The target is CopZ from Actinomycetota, a copper chaperone, one of the small proteins that carry copper ions inside the cell.

Its sequence, which may represent one domain of the protein: MSTTTATTRTVLRAEGFSCPSCVTTIERRLGRLDGVTAVAVRFASARIEVEHDPQRVSVDDLVAAVASVGYAARPA

The binder is a nanobody, with this starting sequence: QLQLVESGGGLVQAGGSLRLSCTASGSYASMGWFRQGPGKEREFVAYILDRSGKTYYADSVKGRFTISRDNAKNTLYLQMNSLKSEDTAVYYCAAVSAYDDSGFVWGKGTRVTVSS

Folding the sequences together gives this model.
């Protein structure tokens, strides 16, 4: 079981970025997920960039986390 | 076009149970339930991803509410048990379309009133 943890970069397309605080809200929600190593929210392009271990946190988990704070997202 | 039709709302006593239904008329990537209580902002309740079938719940409803779907009927359910007065809200079905970037598609809502 000793293996190097692999991470991948996932980009989500989001809708409904209308409030300046949405960046912080999304970054905090995703950053608390076990297996997420980096989060960057690009407000101007409505993109959410996430580095994560896909075996610990899947793309579906990311989408659901964004939905839980009120934003629709899908893989880009 | 994706459209959502909700049903199953009503008046129920605290401690009781109620099941909400939401029938989709198209393809979706994910669906869920949200609610808006009197004088409150809309809040997340439960969500299900189409690809994995994985389910997610707000902490305030875990252990009491169960989201499920019937793919043959293209219908989403929310089973609500051990209802409390703070569960009183208009419950909305929401979905993300499989094919476009329109954000959430929303149902018209169904009212649930939990009396003491």
């Amino acid at each position: 079981m000793s293996t190097t943890t692999a991470t991948t970069r996932t980009v989500l397309r989001a809708e409904g970025f209308s409030c300046p605080s949405c960046v912080t809200t999304i970054e905090r929600r995703l950053g608390r997920l076990d297996g997420v190593t980096a989060v960057a929210v690009r407000f101007a392009s409505a993109r959410i960039e996430v580095e994560h271990d896909p075996q610990r946190v899947s793309v579906d988990d990311l989408v659901a986390a964004v939905a839980s704070v009120g934003y629709a997202a899908r893989p880009a | 076009q994706l459209q959502l039709v909700e049903s199953g709302g009503g008046l129920v006593q605290a401690g009781g149970s109620l099941r909400l239904s939401c029938t989709a008329s198209g393809s979706y990537a994910s669906m869920g339930w949200f609610r808006q209580g009197p004088g409150k902002e809309r809040e997340f309740v439960a969500y299900i991803l189409d690809r994995s079938g994985k389910t997610y719940y707000a902490d305030s409803v875990k252990g009491r509410f169960t989201i499920s779907r019937d793919n043959a009927k293209n219908t989403l359910y929310l089973q609500m048990n051990s209802l409390k007065s703070e569960d009183t809200a208009v419950y909305y079905c929401a979905a993300v379309s499989a094919y476009d970037d329109s954000g959430f598609v929303w149902g018209k809502g169904t009212r649930v009133t939990v009396s003491s």

The site on CopZ has two parts. A helix offers the acidic D60 and D61 beside a nonpolar patch of V63, A64 and A67. Past a loop containing G70 and Y71, strands present A72, A73, R74 and P75, along with R13, A14 and E15.

Residues are numbered sequentially along each chain, without an antibody numbering scheme. All structures and outcomes here come from computation, and none from experiment. Each variant is made from the best design so far, the baseline, and compared with it.

Does F to V at position 104 make the nanobody bind more tightly or more loosely? Far more loosely, the prediction says. The binder's F104 lies against target A67, G70, Y71 and A72, where the helix gives way to loop and strand. With valine, no reliable binding arrangement emerges. The short, branched side chain probably cannot cover the surface that the ring spans.

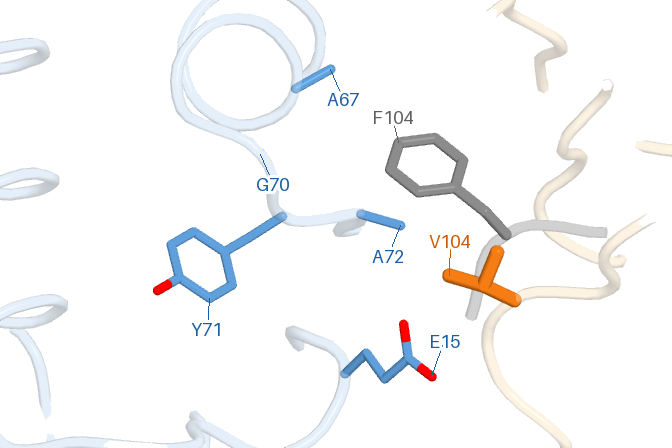
F to V at position 104, with the old side chain in gray, the new one in orange, and target E15, A67, G70, Y71 and A72 in blue. In every panel, a dashed line is a polar contact in that particular model; the text follows the consensus of the predictions, so the two can differ.

Should we worry that Y to F at position 47 might wreck binding? Yes, binding is predicted to worsen sharply. The binder's Y47 rests on A64 and A67 of the target helix, and the phenylalanine variant cannot be placed on CopZ with confidence. Only a hydroxyl is removed, and it has no hydrogen bond to the target, so the contacts do not explain a loss this large.

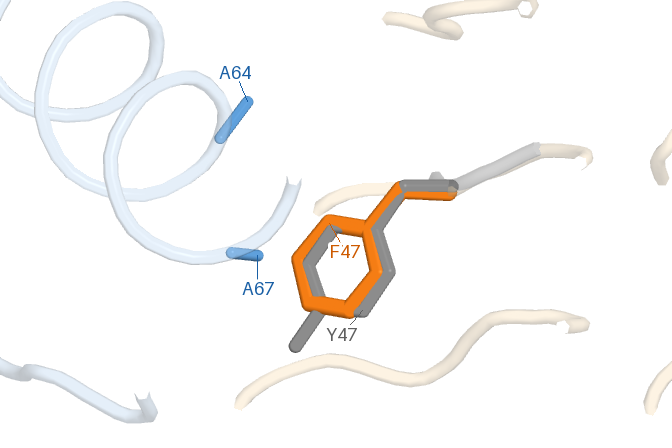
Y to F at position 47, with target A64 and A67.

Where does Y to A at position 56 stand relative to the baseline? Far behind it in predicted binding. The binder's Y56 hydrogen-bonds to both the side chain and the backbone of target D61, while its ring covers D61 and A64. A methyl group offers neither the hydrogen bonds nor the reach, which may be why this variant finds no convincing fit.

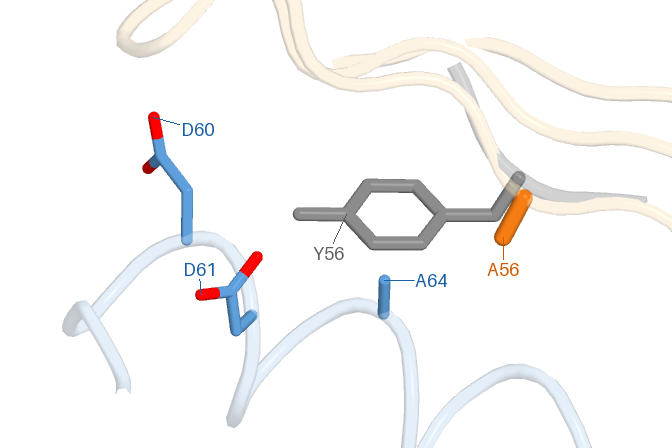
Y to A at position 56, with the variant laid onto the earlier design's pose beside target D60, D61 and A64.

Could A to Y at position 29 give the binder a tighter hold? Yes, the modelled hold is tighter. Alanine makes no lasting contact here, whereas tyrosine reaches target V63, R74 and P75. The backbone of binder A98 also gains a hydrogen bond to target R74. The large ring seems to fill unused space between helix and strand, and this variant becomes the baseline.

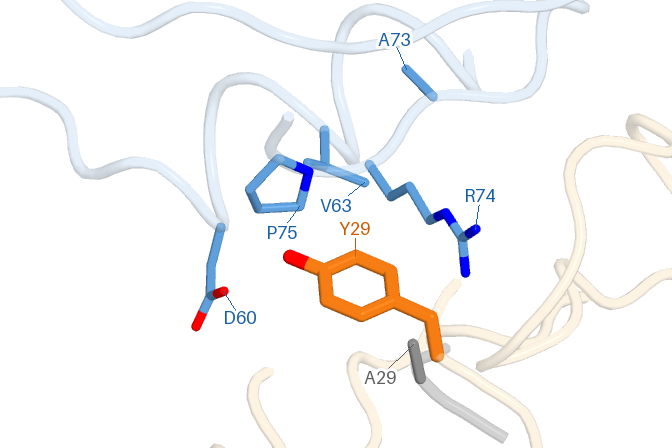
A to Y at position 29, with target V63, R74 and P75 among the residues shown.

With G to P at position 103, is binding tighter or looser? Looser, as computed. Glycine only grazes target E15 and A72, and proline settles against E15. Meanwhile, binder Y56 loses a hydrogen bond that the baseline makes to the backbone of target D60, and binder D101 stops leaning on E15. Proline may restrict a loop that benefits from glycine's freedom, so glycine stays.

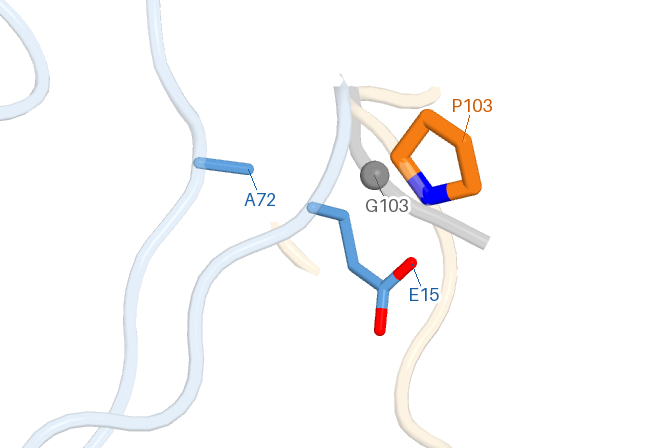
G to P at position 103, with target E15 and A72.

Is there cause for concern in combining Y to N at position 47 with G to E at position 103? Yes, binding is expected to be much weaker, and no dependable complex is found. Asparagine removes the ring that lies on target A64 and A67, while glutamate would put a negative charge near target E15. Either could do harm, and this pair cannot tell us how to divide the blame.

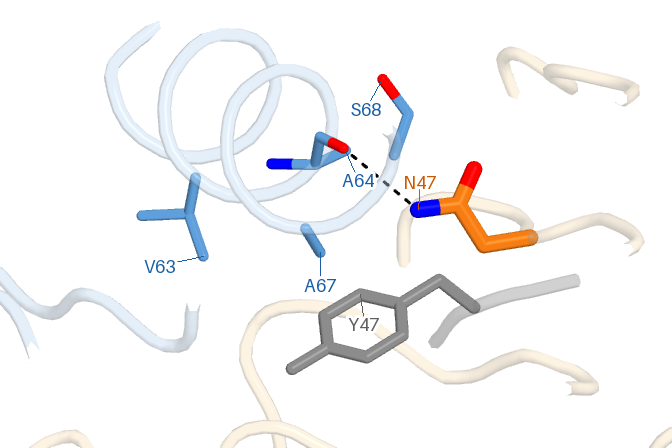
Y to N at position 47, with target V63, A64, A67 and S68.

How does V to Y at position 96 compare with the baseline? It falls a long way behind in the prediction. The binder's V96 makes a compact nonpolar contact with target A72, and with tyrosine the nanobody's placement becomes uncertain. There is probably too little room here for a bulky ring.

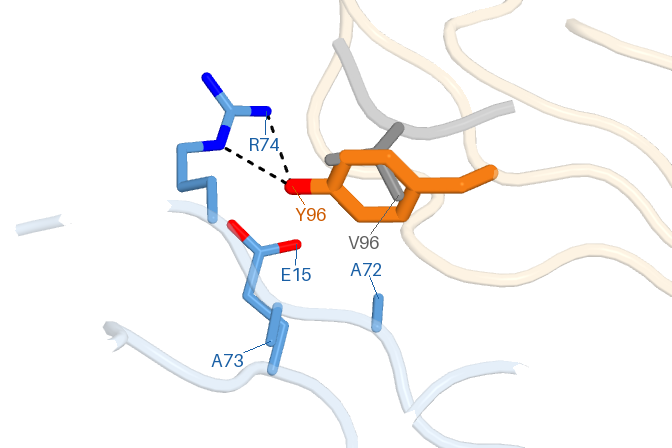
V to Y at position 96, with target E15, A72, A73 and R74.

Could Y to I at position 29, together with D to Y at position 101, strengthen the grip? No, the predicted grip stays similar. The binder's I29 still touches target R74 but no longer reaches V63 or P75. Its Y101 lies against target R13 and R74, giving up aspartate's salt bridges to both while removing a negative charge from beside E15. Binder Y56 also loses its bond to the backbone of target D60. A loss at one position may offset a gain at the other, but the pair cannot show that, and neither mutation is kept.

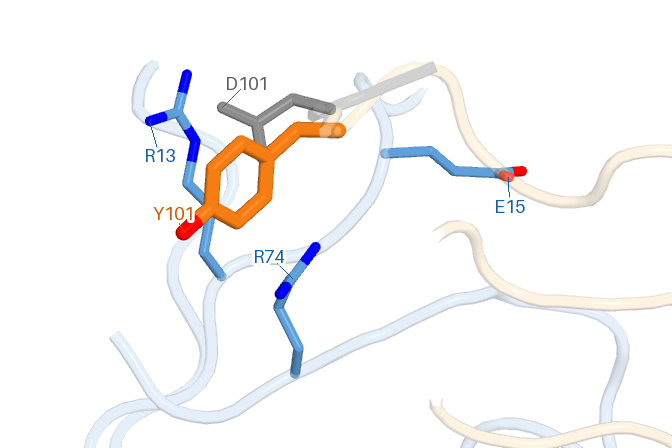
D to Y at position 101, with target R13, E15 and R74.

Does the variant with L to F at position 49 bind more tightly or more loosely than the baseline? More tightly, by prediction. Leucine touches target D60 and V63, and phenylalanine keeps both and adds A64. Binder F44 also gains contact with target A67. Binder D101 eases away from target E15, and the bond from binder Y56 to the backbone of target D60 goes, so that bond appears dispensable. Broader coverage of the helix is a likely reason for the gain, and F49 joins the baseline.

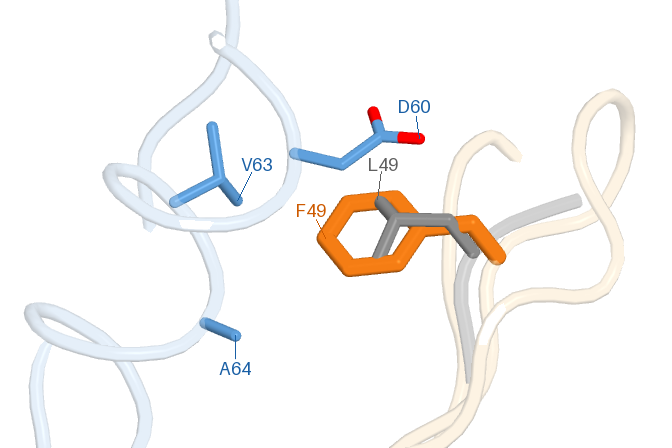
L to F at position 49, with target D60, V63 and A64.

Should Y to G at position 29 make us uneasy about binding? Yes, a steep decline is predicted. Without a side chain, this position loses its hold on target V63, R74 and P75. The hydrogen bond from binder A98 to target R74 disappears too, as does the contact of binder F44 with target A67. The A98 bond arrives with tyrosine and leaves with glycine, suggesting that bulk here helps seat the neighbouring loop.

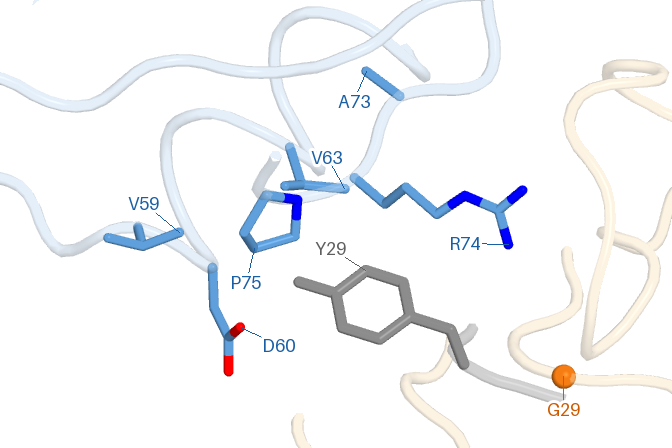
Y to G at position 29, with target residues including V63, R74 and P75.

Where does D to Y at position 100 place the binder? Ahead of the baseline in computed binding. Both the aspartate and the tyrosine merely brush target R74, so the contacts offer no clear reason for the improvement. Y100 is carried forward.

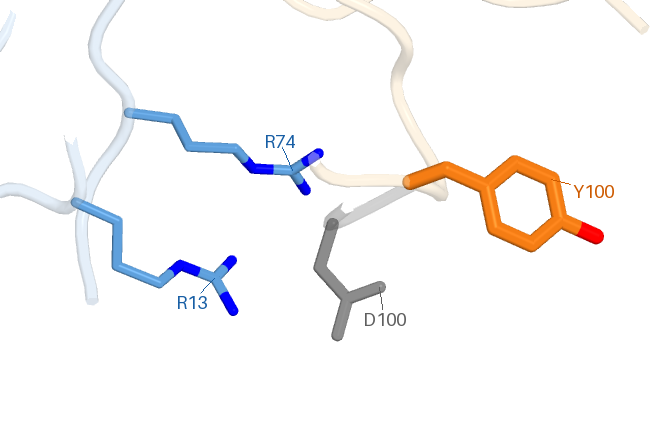
D to Y at position 100, with target R13 and R74.

Might S to D at position 97, paired with D to N at position 101, tighten the hold? No, the modelled hold is about the same. Binder residue 97 bonds to target R74 through its backbone, and aspartate preserves that bond. Binder N101 gives up the salt bridges to target R13 and R74, but it also ends the repulsion with E15. Those bridges may be worth little on balance, although the second mutation clouds the comparison. The baseline is unchanged.

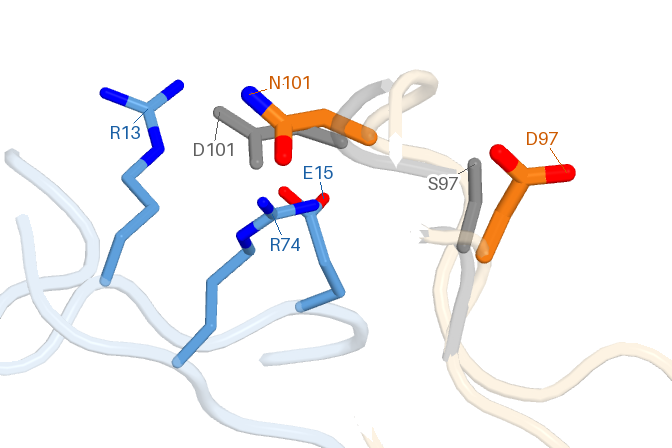
S to D at position 97 and D to N at position 101, with target R13, E15 and R74.

Is binding tighter or looser after F to N at position 49? Much looser, according to the prediction. Asparagine touches target D60 and forms a hydrogen bond with it, but leaves V63 and A64 behind. One polar bond apparently cannot replace the nonpolar coverage that leucine gives in part and phenylalanine gives more fully.

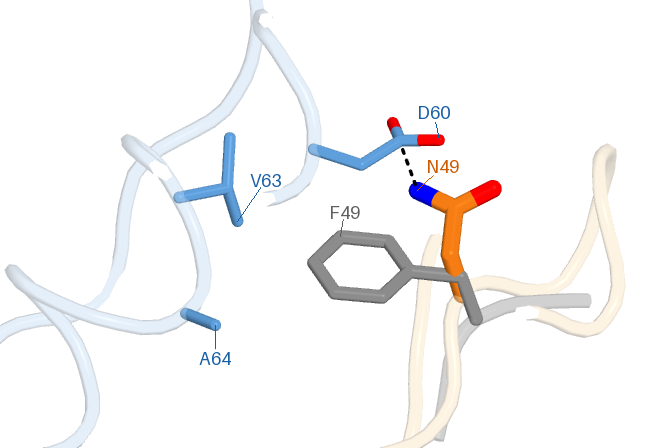
F to N at position 49, with target D60, V63 and A64.

Need we worry about F to P at position 104? Yes, predicted binding suffers badly. Proline touches target E15 and A72 but loses A67 and Y71, and the interface rearranges. Binder Y29 now hydrogen-bonds to target D60, binder F34 meets target G70, and binder R42 forms a salt bridge with target E15. In exchange, binder Y47 leaves target A64, and binder S97 and A98 lose their backbone bonds to target R74. The new contacts look like signs of a displaced nanobody.

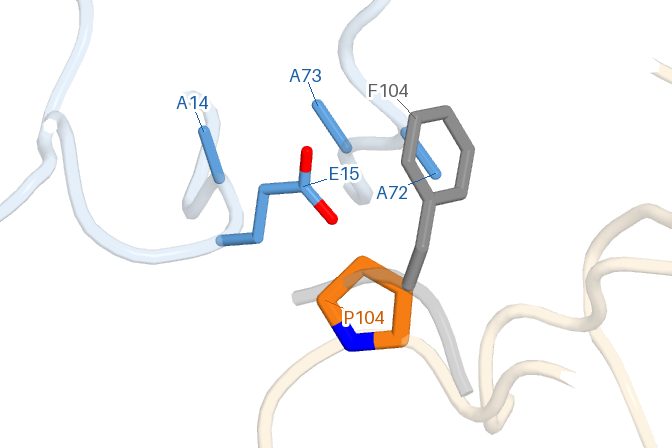
F to P at position 104, with the old binder laid onto the new pose beside target A14, E15, A72 and A73.

And where does F to I at position 104 stand? Far behind the baseline, as modelled. Isoleucine also trades target A67 and Y71 for E15 while keeping A72. Binder R42 and W106 engage target E15, and binder Y29 swaps its contact with target V63 for a hydrogen bond to D60. Binder Y47 loses target A64, and binder A98 loses its bond to target R74. With valine, proline and isoleucine all faring poorly, nonpolar character alone seems insufficient here, and the ring's reach and flat shape probably matter.

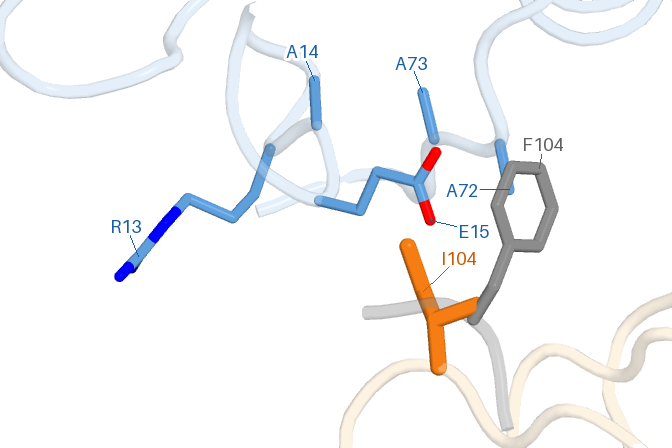
F to I at position 104, with the old binder laid onto the new pose beside target R13, A14, E15, A72 and A73.

Could S to A at position 52, along with D to F at position 101, give a firmer hold? Yes, a firmer hold is predicted. Alanine gives up serine's hydrogen bond to target D60. Phenylalanine sheds aspartate's salt bridges and its repulsion with target E15, and spreads across target R13, A14, E15, A72, A73 and R74. This broad contact with the strands plausibly drives the gain, but neither mutation is tested alone. Both enter the baseline.

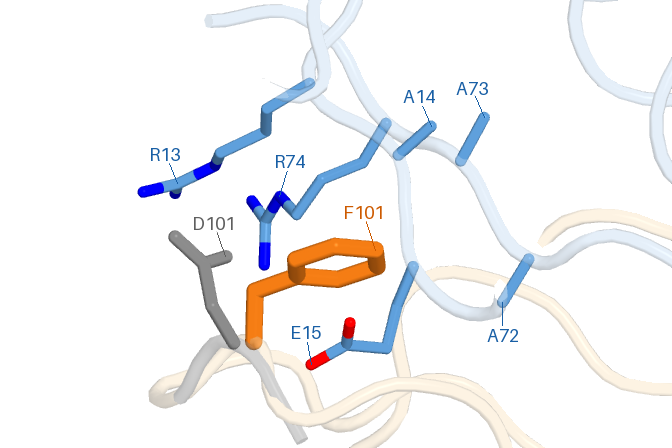
D to F at position 101, with target R13, A14, E15, A72, A73 and R74.

That variant is the best of the series. It differs from the start by carrying Y29, F49, A52, Y100 and F101, and it is predicted to bind far better, with a confidently modelled interface.

Its sequence: QLQLVESGGGLVQAGGSLRLSCTASGSYYSMGWFRQGPGKEREFVAYIFDRAGKTYYADSVKGRFTISRDNAKNTLYLQMNSLKSEDTAVYYCAAVSAYYFSGFVWGKGTRVTVSS

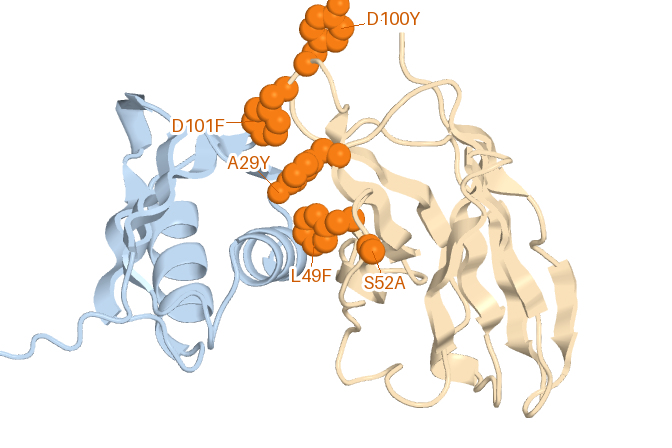
The whole final complex, with CopZ in pale blue, the nanobody in pale orange, and the side chains that differ from the start as orange spheres.

What, then, does CopZ want from a binder? The predictions favor aromatic rings laid over its small nonpolar residues. On the helix, binder F44, Y47, F49 and Y56 cover the face running from target D60 to S68, and binder F104 sits where that helix leads into the loop. On the strands, the favored design has tyrosine at binder position 29 against target R74 and P75, and phenylalanine at 101, supported only in combination with alanine at 52. Tyrosine at 100 is favored too, for no evident reason.

Polar contacts border these rings. In the final model, binder R51 and K54 form salt bridges with target D60 and D61 respectively, binder Y56 hydrogen-bonds to target D61, and the backbones of binder S97 and A98 bond to target R74. An acid at binder position 101 appears unnecessary, perhaps because target E15 lies so near the arginines it would pair with.

The predictions argue against shrinking the binder's rings at 29, 49, 56 and 104 to small side chains, against isoleucine at 104, and against removing even the hydroxyl at 47. Bulk is not welcome everywhere, however: they favor compact valine over tyrosine at 96, and flexible glycine over proline at 103.